# Fitting a minibinder to a helical face of cowpea GTE12-like

The surface this binder covered was mostly helical, with methionines and a tryptophan set among lysines and arginines. It belongs to the GTE12-like transcription factor of cowpea (Vigna unguiculata), and the sequence used may represent just one domain. The binder, 86 residues long, met it with its third and fourth helices.

Target sequence: MSQKEWKKREKKRKVEDATRMDNCKRMQCWMMMKRLMVGRYAWVFKKNDLNKKIMSLRDIELKLKRLEYSKVDDFADDMRKVFSYPLGYPSKSEVHRIAREISQSFEFKWKTTKNKWILEKQNL

Starting binder: MALSEEEFQKKAKEMKEKAKEVEIGDDDSLEEIAEKYIEIIDENFENPTEKTLGVMYMMDYLDENSDEKDIDLSDYVTEELAKKLQ

Backbone model:
Amino acid sequence: MSQKEWKKREKKRKVEDATRMDNCKRMQCWMMMKRLMVGRYAWVFKKNDLNKKIMSLRDIELKLKRLEYSKVDDFADDMRKVFSYPLGYPSKSEVHRIAREISQSFEFKWKTTKNKWILEKQNL
Amino acid sequence: MALSEEEFQKKAKEMKEKAKEVEIGDDDSLEEIAEKYIEIIDENFENPTEKTLGVMYMMDYLDENSDEKDIDLSDYVTEELAKKLQ
Repeated sequence: MSQKEWKKREKKRKVEDATRMDNCKRMQCWMMMKRLMVGRYAWVFKKNDLNKKIMSLRDIELKLKRLEYSKVDDFADDMRKVFSYPLGYPSKSEVHRIAREISQSFEFKWKTTKNKWILEKQNL
Repeated sequence: MALSEEEFQKKAKEMKEKAKEVEIGDDDSLEEIAEKYIEIIDENFENPTEKTLGVMYMMDYLDENSDEKDIDLSDYVTEELAKKLQ
């Protein structure tokens, strides 16, 4: 194993440690989800509630309350599943346009938030 | 010691009943109002995980019983409690 490969494994391990779910991170995930659930575009995501096979914001709410996320990225994956349904609407539809804007805003917030968690763990 | 699900739900209901009785004065700042709700959460729950869930339930109550200005209160309460849970 080269020194370059060892350093990649060590960085991956540190990121995994920094992105393990805890109470503070759970609260921040809750806030991201809840703002969508009670925001002005909540009606876009209420359509997910009509089909039990589709991930909904309510499903994520229950998993957060039941402490079912061990890693923060599992929460983000569920959020992406929620977005995937309205993103399946015709590209010129209002539903698709709103879902695209919300998905892009979420990914920016998520990247920023994860970077803060990683930096806090490294004490930088 | 960790509460059972039934004990937690009972405490969360008691917390919500206390929240209904909070009086918001004309001179209260956003910080003063948020501290009233934070104190209720701290009084009803002892360990950090229970307090985190308590904030989630308080957020639900405030969102269900608020208008647009109360959205700022809910955000402030959540941010302040998140700082205290670190």

All structures and outcomes here came from a computational model, so they are plausible predictions that no experiment has checked. Each variant was built on the running best and compared with it.

## 1. Leu53 and Asp63

Alanine in place of Leu53, with glutamate in place of Asp63, gave much lower predicted affinity. On the binder's third helix, Leu53 had rested against the target's Lys65, while Asp63 only grazed Lys34 and Val38. The variant had no dependable modelled position, and neither mutation could be singled out. The starting design stayed.

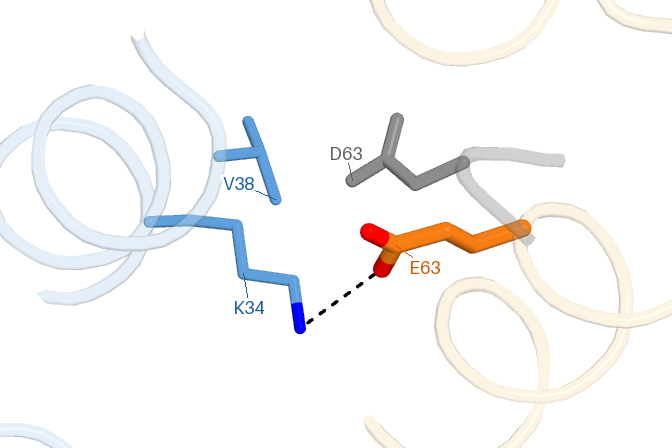
Glutamate in place of Asp63 near the target's Lys34 and Val38, with the old side chain gray, the new one orange and target residues blue. Dashes in these pictures mark polar contacts in a single prediction; the description keeps to bonds found in a majority of the models.

## 2. Met56 and Asp75

Glycine in place of Met56 and arginine in place of Asp75 were expected to hurt badly, and were dropped. Met56 had touched the target's Arg26 and Trp30, and Asp75, on the fourth helix, had formed a salt bridge with Arg35. No reliable complex emerged. Losing a side chain and setting like charges together could each have contributed.

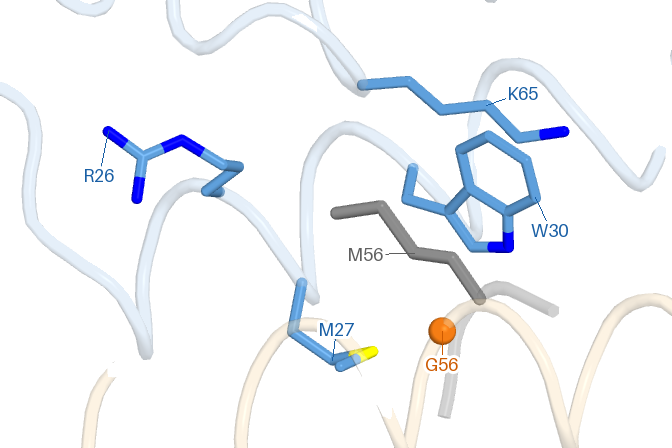
Glycine in place of Met56, laid onto the earlier design's pose, with the target's Arg26, Met27, Trp30 and Lys65.

## 3. Met56

With isoleucine in place of Met56, predicted affinity was lower, and the model could not place the binder with confidence. Isoleucine is also hydrophobic, but it is shorter and branches near the backbone, so it may have suited the space beside the target's Arg26 and Trp30 less well. Methionine stayed.

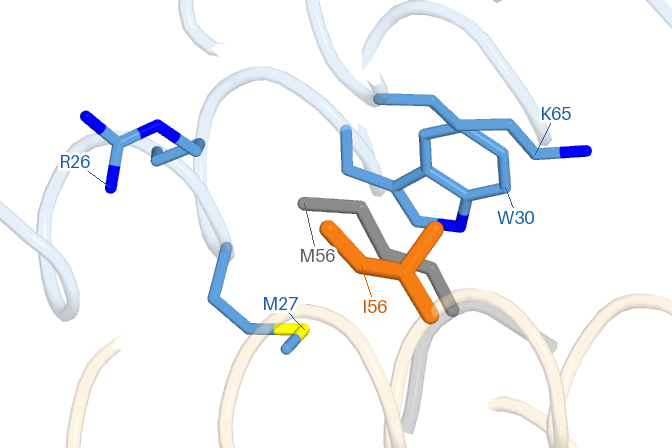
Isoleucine in place of Met56, with the target's Arg26, Met27, Trp30 and Lys65.

## 4. Glu21 and Glu23

Aspartate in place of Glu21 and isoleucine in place of Glu23 left predicted affinity essentially unchanged. These positions, in the binder's first helix and a loop, had no consistent contact with the target before or after. Neither mutation was kept.

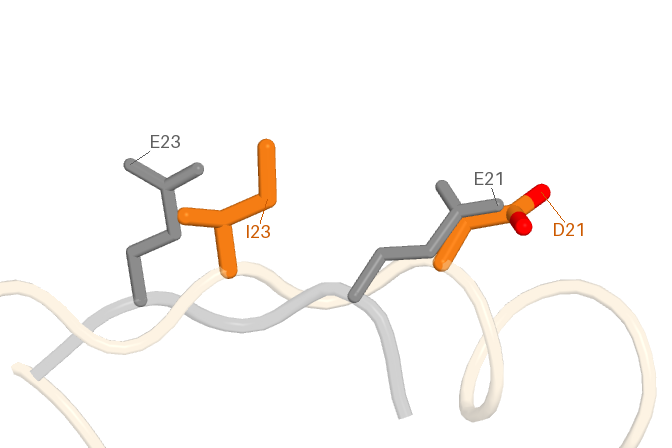
Aspartate in place of Glu21 and isoleucine in place of Glu23, with no target residue near enough to draw.

## 5. Asp60 and Thr78

Glutamate in place of Asp60, together with lysine in place of Thr78, lowered predicted affinity sharply. Asp60 had bridged to the target's Lys34 and Lys65, close to the like-charged Glu61, and Thr78 had lain against Met27 and Met31. The variant's placement was uncertain, and it was discarded. A longer acid might disturb those bridges, and lysine's charge might sit poorly among methionines.

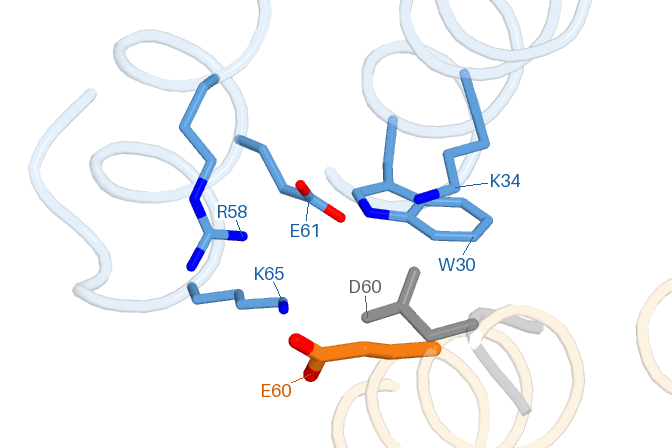
Glutamate in place of Asp60, with the target's Trp30, Lys34, Arg58, Glu61 and Lys65.

## 6. Asp70 and Ile71

Phenylalanine in place of Asp70 and leucine in place of Ile71 were expected to help, and the pair became the running best. Neither original residue, both on the fourth helix, had steadily touched the target. Leu71 now reached the target's Arg35 and Val38, and the binder's Asp63 settled against Lys34, while Phe70 had no lasting contact in this model. Extra nonpolar contact may explain the gain, though the mutations were not tested separately.

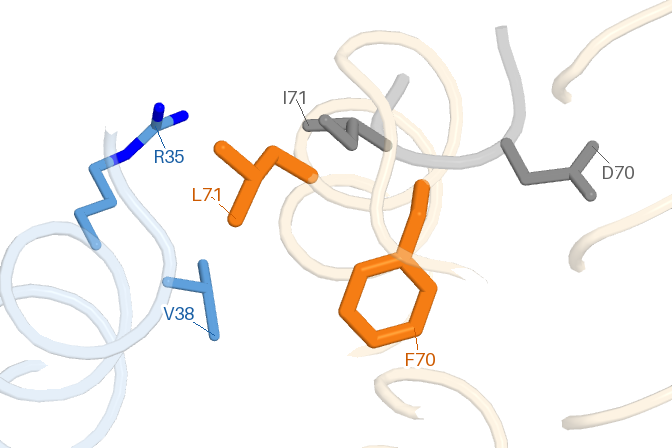
Leucine in place of Ile71 and phenylalanine in place of Asp70, with the target's Arg35 and Val38.

## 7. Thr49

Predicted affinity fell steeply with tyrosine in place of Thr49, so threonine stayed. From the third helix, it had hydrogen-bonded to the target's Asn23 and touched Leu67. The variant yielded no trustworthy complex. Tyrosine carries its hydroxyl at the far end of a large ring, probably too far out to make the same bond.

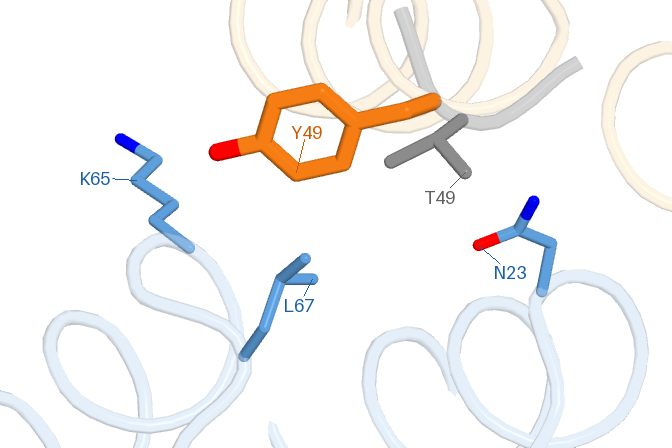
Tyrosine in place of Thr49, with the target's Asn23, Lys65 and Leu67.

## 8. Ala2 and Met56

Leucine in place of Ala2 and phenylalanine in place of Met56 gave much higher predicted affinity, and both were carried forward. Met56 had by now been touching the target's Arg26, Trp30, Leu64 and Lys65. Phe56 kept these and added Met27, although the binder's Asp63 left Lys34. Position 2, in a loop, had no steady contact either way. A broad ring against tryptophan and the carbon stems of arginine and lysine is a plausible explanation, but Phe56 was never tested alone.

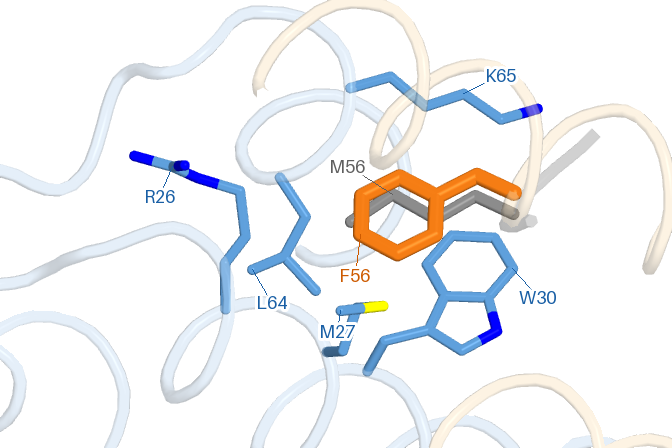
Phenylalanine in place of Met56, with the target's Arg26, Met27, Trp30, Leu64 and Lys65.

## 9. Asp60

Tryptophan in place of Asp60 was expected to hurt severely and was not kept. The model found no convincing arrangement for the complex. A bulky, neutral ring cannot form aspartate's salt bridges to the target's Lys34 and Lys65, which presumably outweighed any relief from repulsion by Glu61.

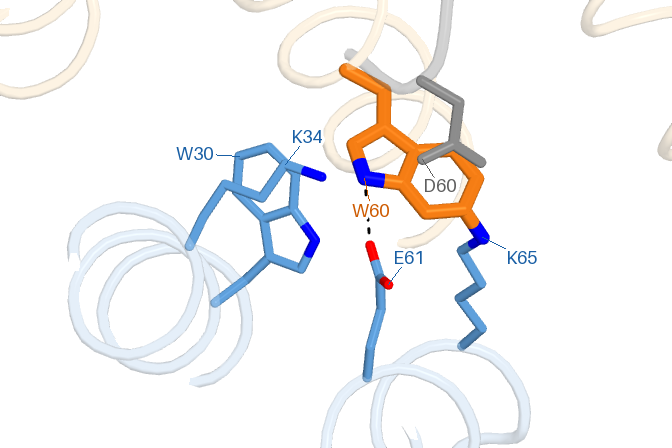
Tryptophan in place of Asp60, with the target's Trp30, Lys34, Glu61 and Lys65.

## 10. Ser74

Alanine in place of Ser74 raised predicted affinity and joined the running best. Serine, on the fourth helix, had touched the target's Met31. Alanine touched Trp30 as well, as did the binder's Thr78. Removing a hydroxyl likely suited this greasy patch, and alanine also favors helices.

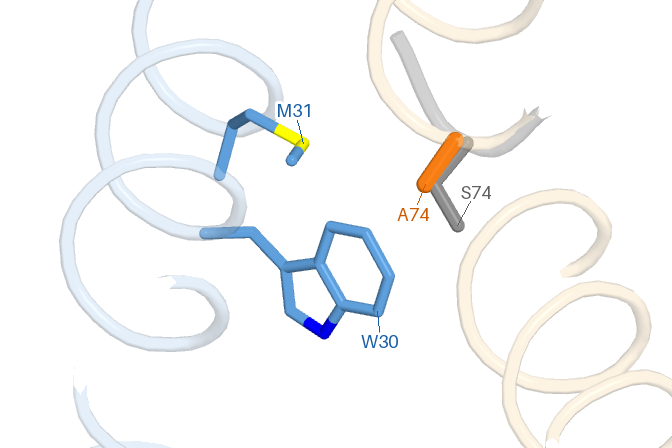
Alanine in place of Ser74, with the target's Trp30 and Met31.

## 11. Thr78

With tyrosine in place of Thr78, predicted affinity was far lower. Threonine had nestled against the target's Met27 and Trp30. Tyrosine kept Met27 and hydrogen-bonded to Gln28, but lost Trp30, while the binder's Ala82 parted from Cys24. The new bond apparently did not make up for a poorer fit, and threonine remained.

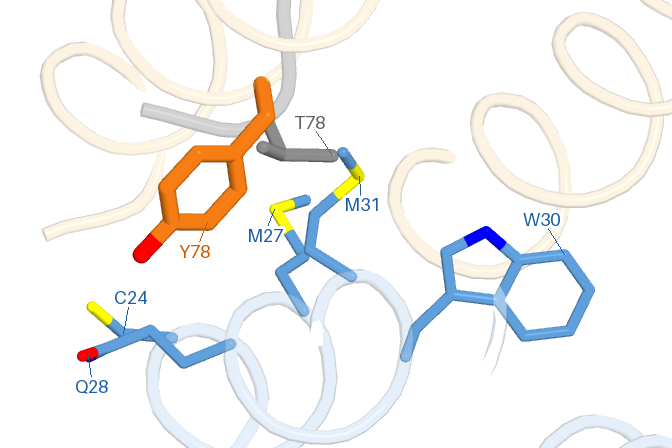
Tyrosine in place of Thr78, with the target's Cys24, Met27, Gln28, Trp30 and Met31.

## 12. Met58

Alanine in place of Met58 was expected to hurt, and was set aside. Neither side chain at this third-helix position steadily met the target, so the contacts offered no explanation. Methionine may have supported the binder's own fold.

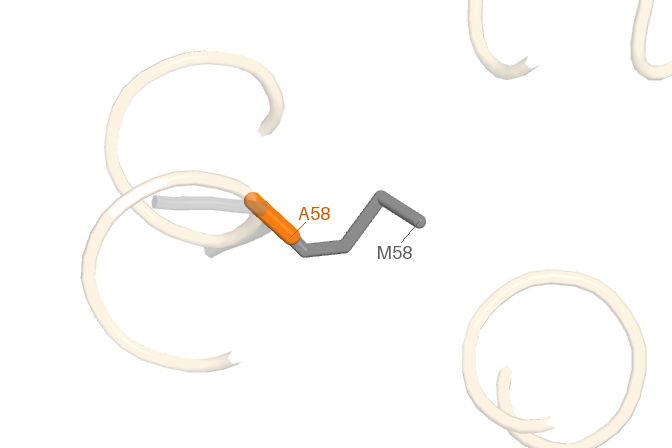
Alanine in place of Met58, with no target residue near enough to draw.

## 13. Asp75 and Thr78

Glutamate in place of Asp75 and isoleucine in place of Thr78 reduced predicted affinity, leaving the running best as it was. Glu75 preserved the contact with the target's Met31 and the bridge to Arg35, and Ile78 added Met31 to Met27 and Trp30. The binder's Leu53 gained Leu67, but its Tyr57 lost Lys65, Asp60 lost its bridge to Lys34, and Ala82 lost Cys24. The larger side chains may have nudged the whole binder.

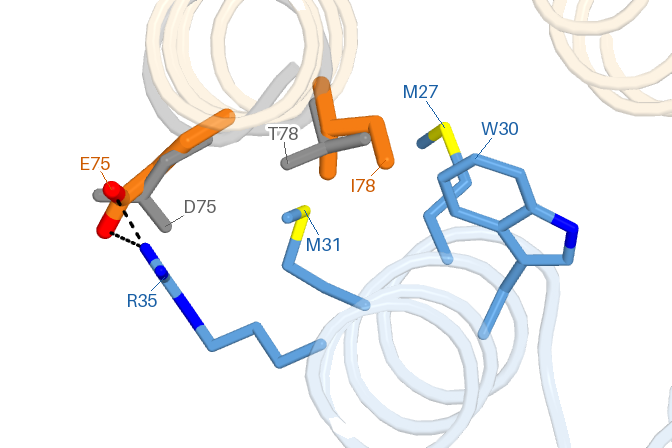
Isoleucine in place of Thr78 and glutamate in place of Asp75, with the target's Met27, Trp30, Met31 and Arg35.

## 14. Val55

Predicted affinity was higher with phenylalanine in place of Val55, making this the running best. Valine, on the third helix, had reached only the target's Met27, whereas the ring also met Trp30, probably covering more of the hydrophobic patch. Nearby, the binder's Leu85 gained Met27 as Phe56 lost it, Leu53 moved from Lys65 to Leu67, and Thr49 left Leu67.

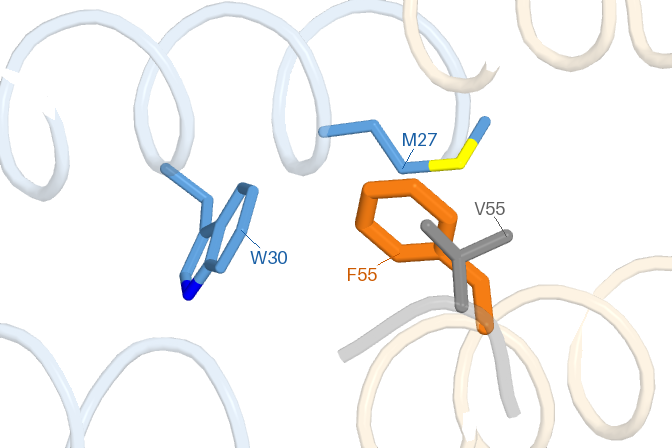
Phenylalanine in place of Val55, with the target's Met27 and Trp30.

## 15. Met59

Tyrosine in place of Met59 lowered predicted affinity and was dropped. Methionine, on the third helix, had leaned on the target's Trp30, but tyrosine met Lys34 instead. The binder's Asp63 lost its salt bridge to that lysine, Phe55 lost Met27, and Phe56 lost Leu64. Gains elsewhere, including a bridge from the binder's Glu5 to the target's Arg66, apparently did not compensate.

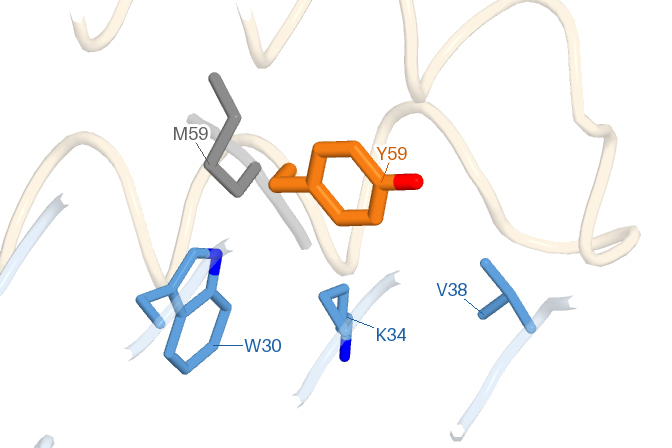
Tyrosine in place of Met59, with the target's Trp30, Lys34 and Val38.

## 16. Ala82

Serine in place of Ala82 made no appreciable difference to predicted affinity. Both small residues, late in the fourth helix, touched the target's Cys24, suggesting that this spot tolerated a hydroxyl. Alanine was retained.

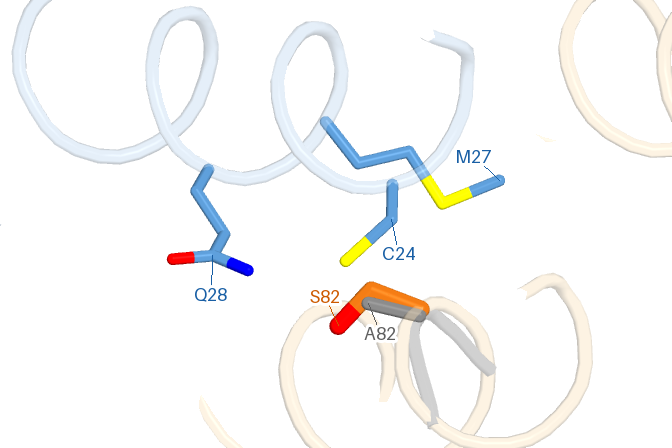
Serine in place of Ala82, with the target's Cys24, Met27 and Gln28.

## 17. Phe70

Leucine in place of Phe70 was expected to hurt greatly, and was not adopted. In the running best, the ring now lay against the target's Lys34 and Val38, while leucine made no steady contact, perhaps for lack of reach. The binder's Leu71 picked up Lys34, among other gains, but Asp75 lost Met31 and Gln86 lost Cys24.

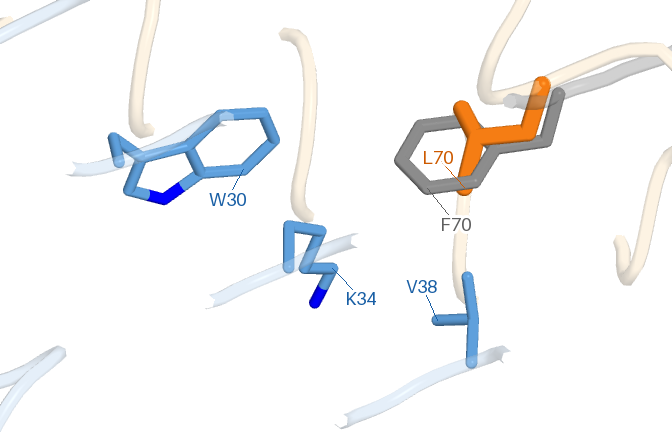
Leucine in place of Phe70, with the target's Trp30, Lys34 and Val38.

## The resulting design

Variant 14 was the best overall, with a confidently modelled interface and far higher predicted affinity than the start. Its new residues were Leu2, Phe55, Phe56, Phe70, Leu71 and Ala74.

Final binder: MLLSEEEFQKKAKEMKEKAKEVEIGDDDSLEEIAEKYIEIIDENFENPTEKTLGFFYMMDYLDENSDEKFLDLADYVTEELAKKLQ

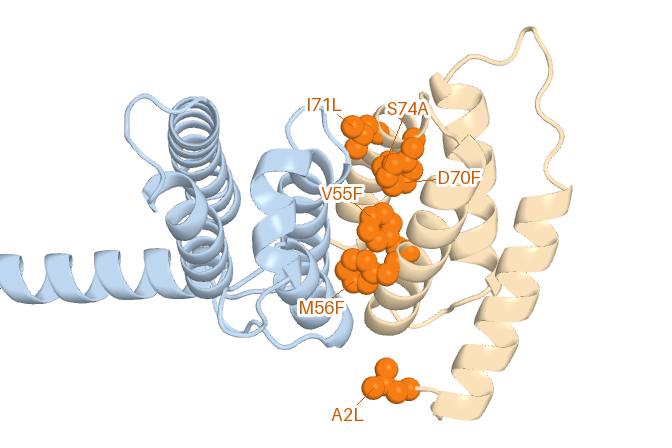
The whole final complex, with the target pale blue, the binder pale orange and side chains that differ from the start as orange spheres.

## What this target wants

The predictions favored hydrophobic cover over the target's Met27, Trp30 and Met31: phenylalanine at binder position 55, methionine at 59, alanine at 74 and compact threonine at 78. The best design also set Phe56 between the target's Trp30 and Leu64, and Phe70 and Leu71 against Val38, where the ring at 70 was strongly preferred to leucine.

Around that patch, the model favored keeping short polar side chains: the binder's Thr49 for the target's Asn23, and aspartates at 60, 63 and 75 for Lys65, Lys34 and Arg35, respectively. It disfavored large rings at 49, 59, 60 and 78, isoleucine at 56, and trimming Met58 to alanine, even though that residue made no steady contact with the target.